Engineer: A helical glutamate, flanked by an arginine and an alanine, marks this site on the bacterial probable chemoreceptor glutamine deamidase CheD. The binder is a nanobody, numbered sequentially along its chain.

Target: MGVNLTVGMGEIQVVRGAGNVLTALGLGSCVGVCLYDPLTRVAGMVHVVLPKSQASKTGELPGKFADTAIPAIVQRMVEQGASVSRLKAAIAGGAQLFQFGVSSSLDVGARNAEAVIIALREAGIPLQAKDVGGSAGRTLRLISDNGLIVVRTIGGAERELAVLGNILASSGVAA

Starting binder: EVQLVESGGGLVQAGGSLRLSCVASGITIENGIMAWYRQPPGNERDWVATIAGDRTNYADSVKGRFTVSRDNAKNTLYLQMNSLEPEDTATYYCWDLLRRIWGQGTLVTVSS

Structure prediction before any mutation:
Amino acid sequence: MGVNLTVGMGEIQVVRGAGNVLTALGLGSCVGVCLYDPLTRVAGMVHVVLPKSQASKTGELPGKFADTAIPAIVQRMVEQGASVSRLKAAIAGGAQLFQFGVSSSLDVGARNAEAVIIALREAGIPLQAKDVGGSAGRTLRLISDNGLIVVRTIGGAERELAVLGNILASSGVAA
Amino acid sequence: EVQLVESGGGLVQAGGSLRLSCVASGITIENGIMAWYRQPPGNERDWVATIAGDRTNYADSVKGRFTVSRDNAKNTLYLQMNSLEPEDTATYYCWDLLRRIWGQGTLVTVSS
């Protein structure tokens, strides 16, 4: 019997096997990061809040910051049997919900999205799809059966962002 | 005790080559994510290259010149650096991403 888990701000959740759903609700400037190993069906989600950790502060959840979140979620997934060479990623969020007359350096959503993309690149994890930016909040779900990722923007319809378990999409088998 | 120890740094002329090594002890690096970072004099630490399983990824400034590799039998990470430029002058660190462990660094100086 599988589980449905909500991934709160700064939290990391990892599940193994079919029948599990991970959900990040109400992503405003936060970025939901989905990782998946298609062979083991280890699925992970982290709800990133800020782009970079501060060395002078301790006791913060590693999932809160893009630079600490990616190492931490990968570690948790490997502990559940995932292989780093099979991990694929998709992300959503990073909106600027309500900001007028302020420089782009104050756009926490854009900074979060950029920081997550950099952290994934530096970890060697391919980013298969992204739905970031804009002005609308999002709900993000990751289904462990096949790595299906669904995004719903506030005021909009639910739609597929990616299927991280789709071997044909990732294989490049064309001639 | 868990350690990463870099070696192979030194002084080299522009256009030359060096191979850096990072020997791990107290842990195995097989099936991990290992990376090289560098810190130029007076600057912050910059990402250079990552090896994750059989995948490799490189910073744009080094792509085509540097190659990261791993010898699991020797528990050693390598960075082959070719066509070195003065801008590559830095202390080079190896990094175990999963365990968040840095090495002590090895200095590379590229003279023009």
């Amino acid at each position: 019997m599988g589980v449905n888990l909500t991934v709160g701000m700064g939290e990391i959740q990892v599940v193994r096997g079919a029948g599990n759903v991970l959900t990040a609700l109400g992503l405003g400037s936060c970025v939901g990061v989905c990782l998946y190993d298609p062979l083991t069906r280890v699925a992970g989600m982290v709800h990133v809040v800020l782009p970079k950790s501060q060395a002078s502060k301790t006791g913060e959840l590693p999932g809160k910051f893009a630079d600490t979140a990616i190492p931490a979620i990968v570690q948790r997934m490997v502990e559940q049997g995932a292989s780093v060479s099979r991990l694929k990623a998709a992300i959503a969020g990073g909106a600027q919900l309500f900001q007028f007359g302020v420089s782009s350096s104050l756009d926490v959503g854009a900074r979060n999205a950029e920081a997550v993309i950099i952290a994934l690149r530096e970890a060697g994890i391919p980013l298969q799809a992204k739905d970031v930016g804009g002005s609308a909040g999002r709900t993000l779900r990751l289904i462990s059966d096949n790595g299906l990722i669904v995004v719903r923007t506030i005021g909009g319809a639910e739609r597929e962002l990616a299927v991280l378990g789709n071997i044909l999409a990732s294989s490049g088998v064309a001639a | 005790e868990v350690q990463l120890v870099e070696s192979g740094g030194g002084l080299v002329q522009a256009g030359g080559s060096l191979r850096l090594s990072c020997v791990a002890s107290g842990i195995t690096i097989e099936n991990g994510i290992m990376a090289w970072y560098r810190q130029p004099p007076g600057n912050e630490r910059d990402w250079v290259a990552t090896i994750a399983g059989d995948r490799t990824n490189y910073a744009d400034s080094v792509k085509g010149r540097f190659t990261v590799s791993r010898d699991n039998a020797k528990n050693t990470l390598y960075l082959q650096m070719n066509s070195l430029e003065p801008e590559d002058t830095a202390t080079y660190y190896c990094w175990d991403l999963l365990r968040r462990i840095w090495g002590q660094g090895t200095l590379v100086t590229v003279s023009s």

How do they meet?

Analyst: That glutamate, target Glu122, hydrogen-bonds to binder Tyr37 and, through its backbone, to Thr50. Beside it, target Arg121 forms a salt bridge with binder Asp60, while binder Ile33, Leu97 and Leu98 cover nearby nonpolar surface. Every structure and binding outcome here is computed, not measured.

Engineer: Should A59W with L97F be avoided?

Analyst: No, predicted binding rises greatly, and this mutant becomes the template for further substitutions. In CDR3, Phe97 keeps leucine's contacts with target Pro71 and Ala123 and also reaches Ile70. Binder position 59 only grazes target Arg121 either way. The ring plausibly fills the nonpolar patch better, though neither substitution is isolated.

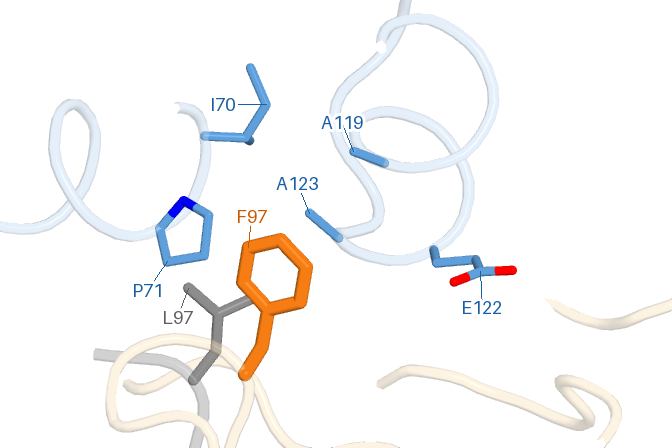
L97F, old side chain gray and new orange, with target Ile70, Pro71 and Ala123 in blue. Here and below, any dashes link polar atoms that lie close in one sampled model; the text counts only contacts that most of the models share.

Engineer: Is G53N with L98F expected to enhance or reduce affinity?

Analyst: Expected to reduce it sharply. Binder Gly53 skims target Val84 and Ser85, and Leu98 rests against target Pro71 and Val74. The mutant cannot be placed reliably, so crowding by the larger side chains is only a guess.

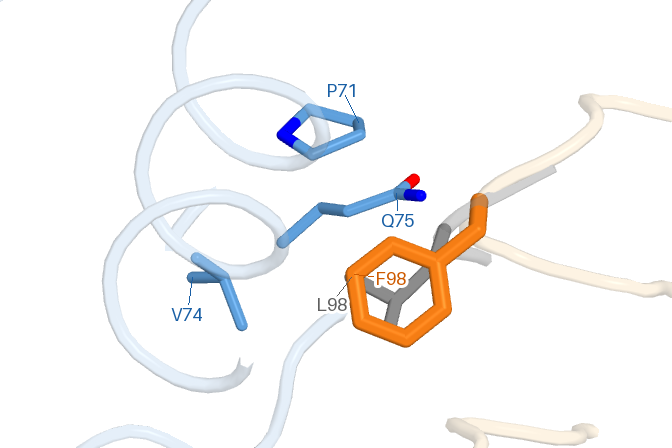
L98F beside target Pro71, Val74 and Gln75.

Engineer: Briefly, what is the expected effect of A52N, D54N and F97V?

Analyst: Expected to diminish binding greatly. Unlike alanine, Asn52 hydrogen-bonds to the target backbone at Val84, Ser85, Ala123 and Gly124. However, Asn54 loses a faint contact with target Ser85, and Val97 scarcely reaches the patch phenylalanine covers. The lost packing may outweigh the new bonds.

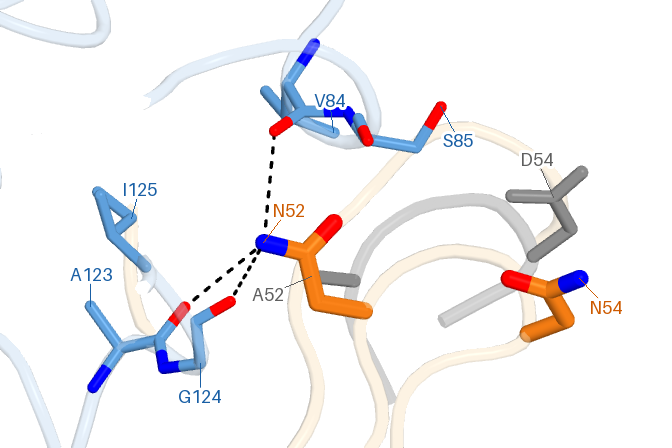
A52N and D54N near target Val84, Ser85, Ala123 and Gly124.

Engineer: What would you expect from F97L with R100H?

Analyst: Expect much weaker binding. Leu97 trades target Ile70 for Val74. His100 stays against target Pro71 but loses arginine's salt bridge to Asp67, as fits a shorter, mostly neutral side chain. Either substitution could be responsible.

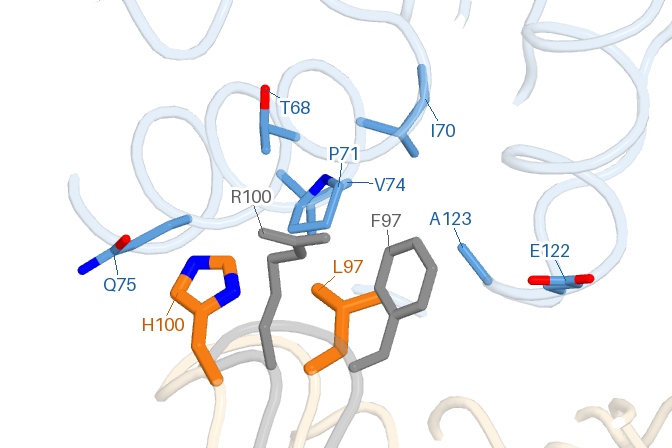
F97L and R100H with target Ile70, Pro71, Val74 and Ala123.

Engineer: What's the likely effect of G32S?

Analyst: Likely a large loss in predicted binding. Both residues at this CDR1 position merely brush target Val84, so the contacts don't explain it. Perhaps the loop needs glycine's backbone freedom.

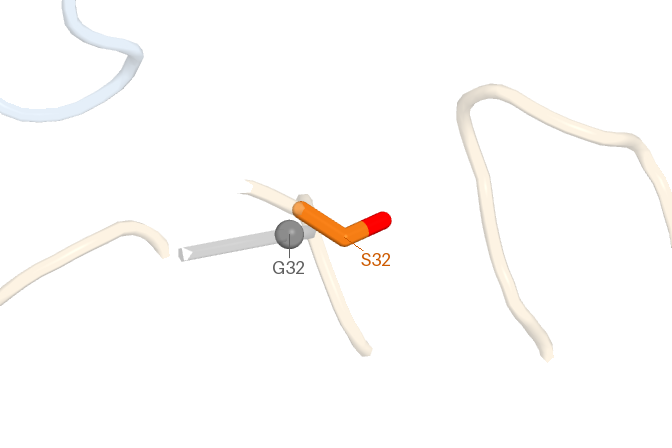
G32S, with no target residue close enough to draw.

Engineer: What are G32D, G53S and D54Q likely to do to binding?

Analyst: Diminish it severely, the prediction suggests. The original residues lightly touch target Val84 or Ser85, and the mutant has no dependable placement. Replacing two glycines may strain the binder's loops.

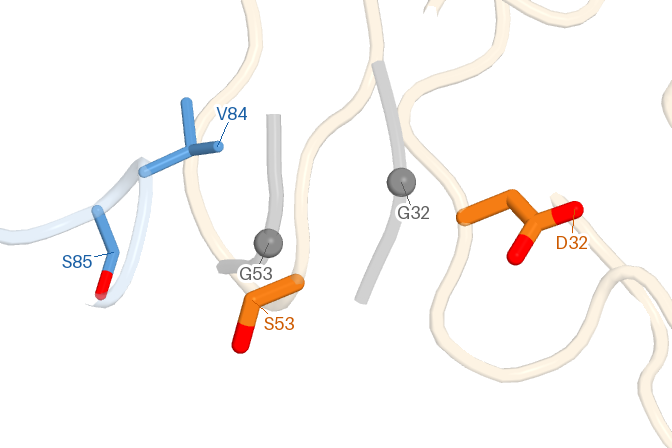
G53S and G32D near target Val84 and Ser85.

Engineer: Should F97Y be avoided?

Analyst: Yes, predicted binding drops steeply. Tyr97 keeps target Pro71 and Ala123 but loses Ile70, and binder Tyr37 and Thr50 also lose some packing. Only a hydroxyl is added, which suggests that this nonpolar spot accommodates a polar tip poorly.

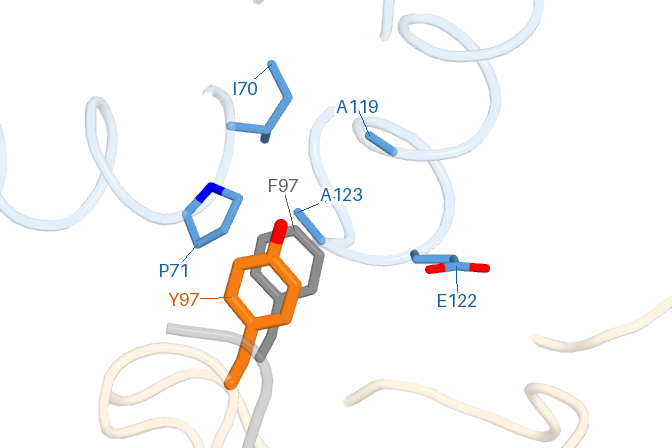
F97Y beside target Ile70, Pro71 and Ala123.

Engineer: Is I33V expected to enhance or reduce affinity?

Analyst: Expected to reduce it greatly. Ile33 in CDR1 spans target Val84 and Ala123. Valine, one carbon smaller, may be too short to bridge them, though this mutant's pose is too uncertain to show that.

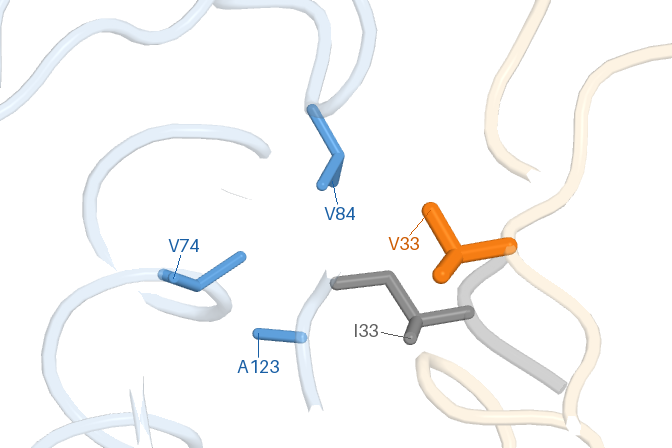
I33V with target Val74, Val84 and Ala123.

Engineer: In short, what is the expected effect of A52V, R55I and W59A?

Analyst: Expected to have little effect, so the template stays. The binder docks differently, however. Arg55's hydrogen bonds to the target loop around Ser85 disappear, and Ile55 lies against target Leu148 and Glu158 through Glu160. Val52 meets target Val150 and Glu158, while Ala59 makes no lasting contact. This says little about their fit at the original site.

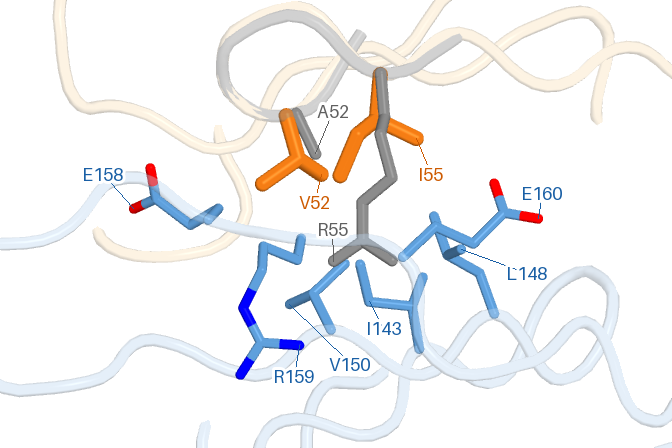
R55I and A52V near target Leu148, Val150 and Glu158, with the old binder laid onto the new pose.

Engineer: What would you expect if R55Q were applied alone?

Analyst: Expect far weaker binding, with no trustworthy pose. Arg55 in CDR2 hydrogen-bonds to the backbone of target Val84, Ser85 and Leu87 and leans on Pro126. Glutamine probably lacks the reach and hydrogen-bond donors to hold that loop.

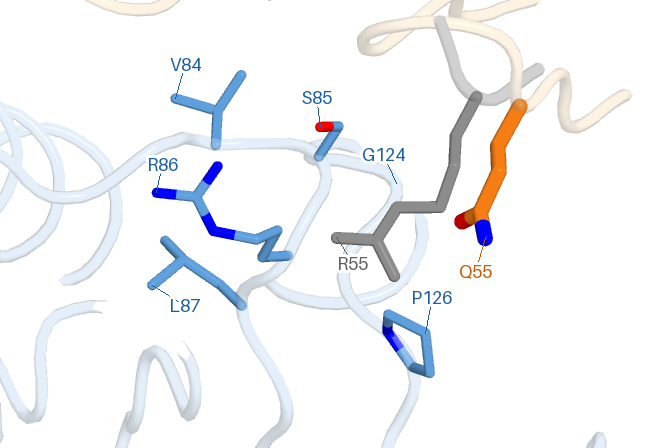
R55Q beside target Val84, Ser85, Leu87 and Pro126.

Engineer: What's the likely effect of T50G with G53V?

Analyst: Likely a large loss in modelled binding, with the pose unresolved. Binder Thr50 bonds to the backbone of target Glu122 and nestles against Ala123. Glycine removes that side chain, while valine may crowd binder position 53.

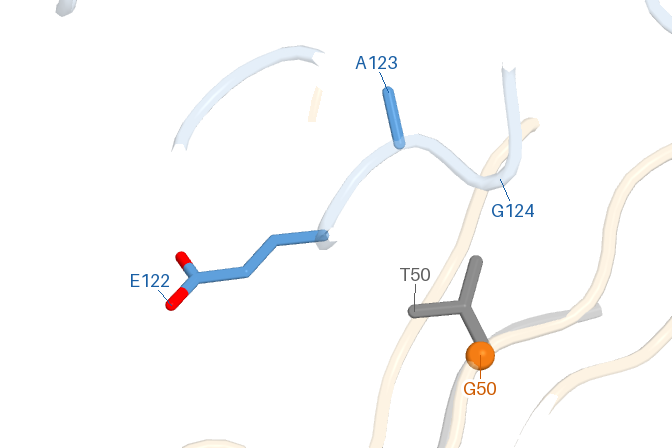
T50G near target Glu122 and Ala123, with the mutant laid onto the earlier pose.

Engineer: What's L98I likely to do to binding?

Analyst: Likely enhance it, by prediction, and this mutant becomes the template. Binder residue 98 keeps target Val74 and exchanges Pro71 for Gln75. Branching nearer the backbone may suit this stretch of the target helix better.

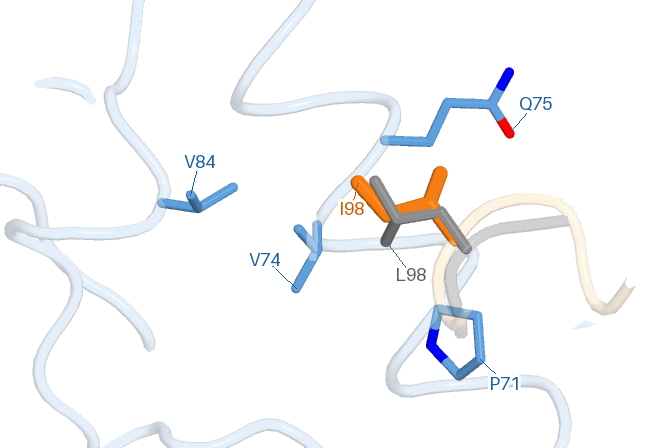
L98I with target Pro71, Val74 and Gln75.

Engineer: Should the combination G32D, T50L and R55Q be avoided?

Analyst: Yes, predicted binding falls sharply, and no clear pose emerges. The substitutions remove the Thr50 hydroxyl and Arg55 guanidinium that grip the target backbone, along with flexible Gly32. R55Q is damaging alone, so the others' shares are unknown.

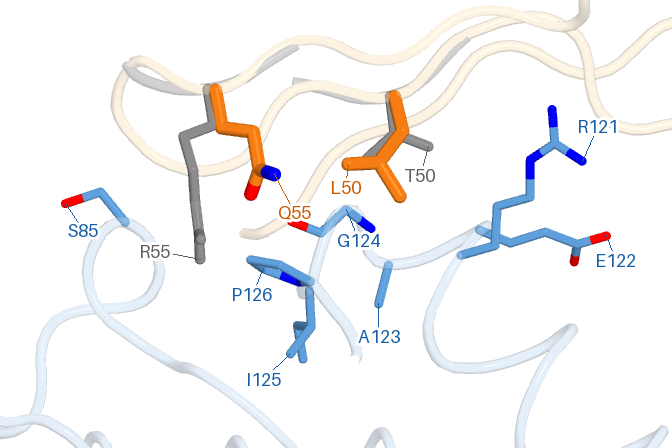
R55Q and T50L near target Ser85, Glu122 and Pro126, laid onto the earlier pose.

Engineer: Are M34L, Y58W and W59A expected to enhance or reduce affinity?

Analyst: Expected to enhance it, and all three join the template. Binder position 34 has no stable target contact before or after, position 58 still only grazes target Arg121, and Ala59 gives up tryptophan's packing against that arginine. These contacts don't explain the gain.

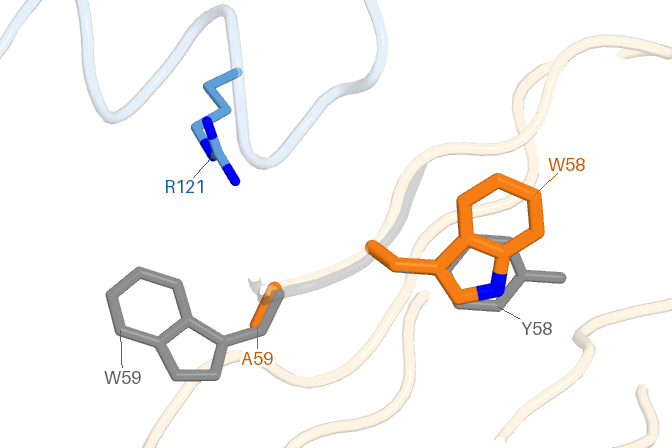
W59A and Y58W beside target Arg121.

Engineer: Briefly, what is the expected effect of G32P, T50I and D54Q?

Analyst: Expected to diminish binding greatly, leaving the placement uncertain. Isoleucine lacks the hydroxyl that Thr50 offers the backbone of target Glu122, and proline may distort CDR1. Binder Asp54 has only a faint contact with target Ser85 to lose.

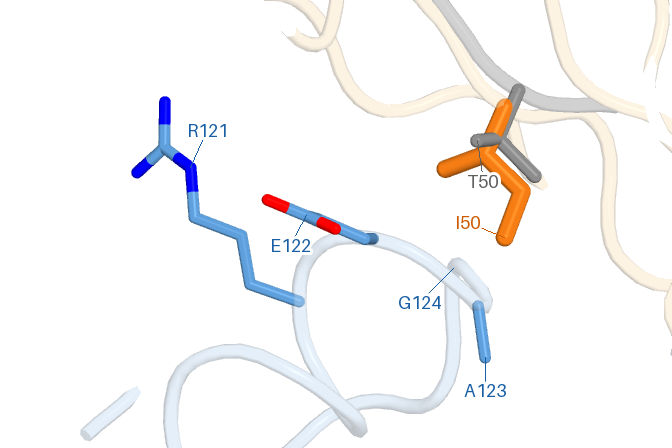
T50I near target Glu122 and Ala123, laid onto the earlier pose.

Engineer: What would you expect from I33V on the current template?

Analyst: Expect much weaker binding. Val33 keeps target Val84 but loses Ala123, supporting the idea that it is too short. Binder Asn31 also loses its hydrogen bonds to the backbone of target Ala82 and Val84. Gains elsewhere, including a salt bridge from binder Glu44 to target Lys52, apparently don't compensate.

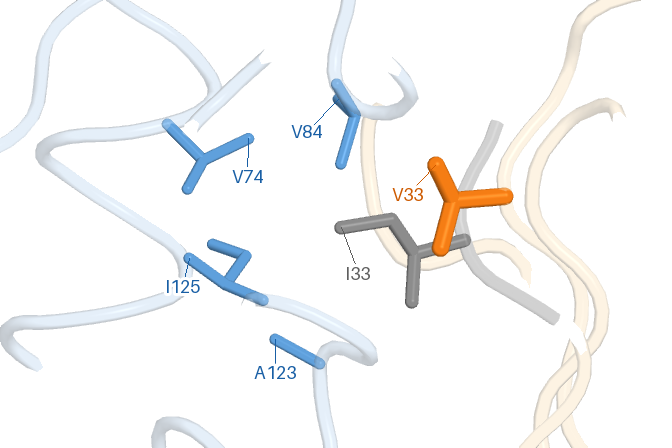
I33V among target Val74, Val84, Ala123 and Ile125.

Engineer: What's the likely effect of R55H, I98E and R100A?

Analyst: Likely a large loss in computed binding, without a credible pose. Histidine shortens the side chain holding the target's Ser85 loop, glutamate brings charge where Ile98 meets target Val74, and alanine cannot pair with target Asp67. Each could contribute.

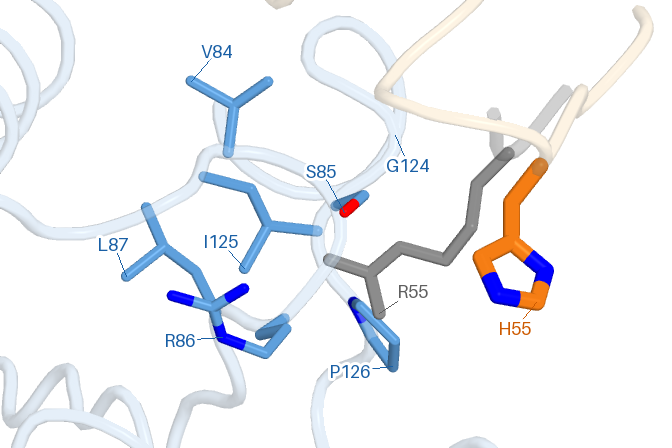
R55H near target Val84, Ser85 and Leu87, laid onto the earlier pose.

Engineer: What's I33E with R100E likely to do to binding?

Analyst: Diminish it greatly in the prediction, which settles on no firm pose. Glu33 would put charge against nonpolar target Val84 and Ala123, and Glu100 could repel target Asp67, arginine's former partner.

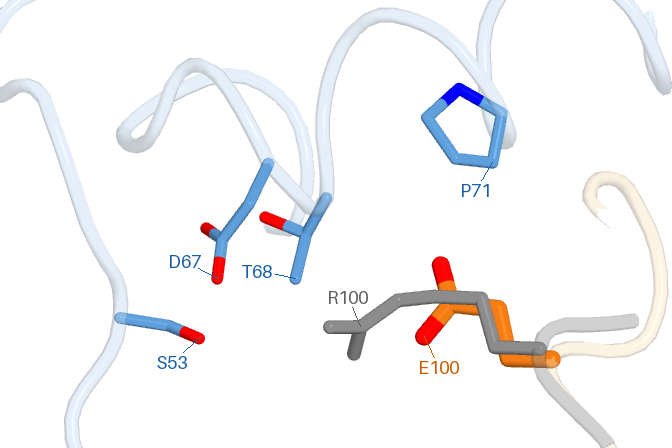
R100E near target Asp67 and Pro71, laid onto the earlier pose.

Engineer: Which design comes out best overall?

Analyst: The template carrying M34L, Y58W, L97F and L98I, with position 59 back to alanine. It is predicted to bind far better than the start, and its modelled interface is confident.

Final binder: EVQLVESGGGLVQAGGSLRLSCVASGITIENGILAWYRQPPGNERDWVATIAGDRTNWADSVKGRFTVSRDNAKNTLYLQMNSLEPEDTATYYCWDFIRRIWGQGTLVTVSS

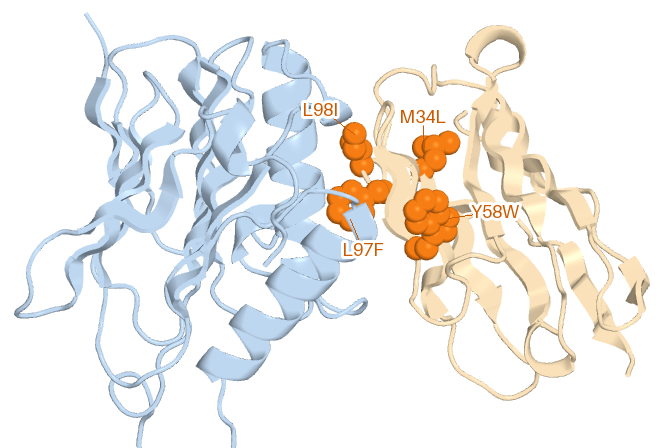
The final complex, target pale blue and binder pale orange, with side chains that differ from the start as orange spheres.

Engineer: What does this target want from a binder?

Analyst: The predictions favor closely fitted nonpolar side chains: Phe97 against target Ile70, Pro71 and Ala123, Ile98 against Val74 and Gln75, and Ile33 bridging Val84 and Ala123. Around these, binder Asn31, Thr50, Arg55 and Asn57 hydrogen-bond to the target backbone, while framework Tyr37 and Trp47 meet target Glu122. Complementary charges pair binder Asp60 with target Arg121 and binder Arg100 with target Asp67.

In this pose, the predictions favor keeping binder Gly32 and Arg55, and avoiding a shorter residue at 33 or tyrosine at 97. Less certainly, since those substitutions come in groups, they disfavor shrinking Phe97, replacing Thr50, Gly53 or Arg100, and placing charge on the nonpolar patch.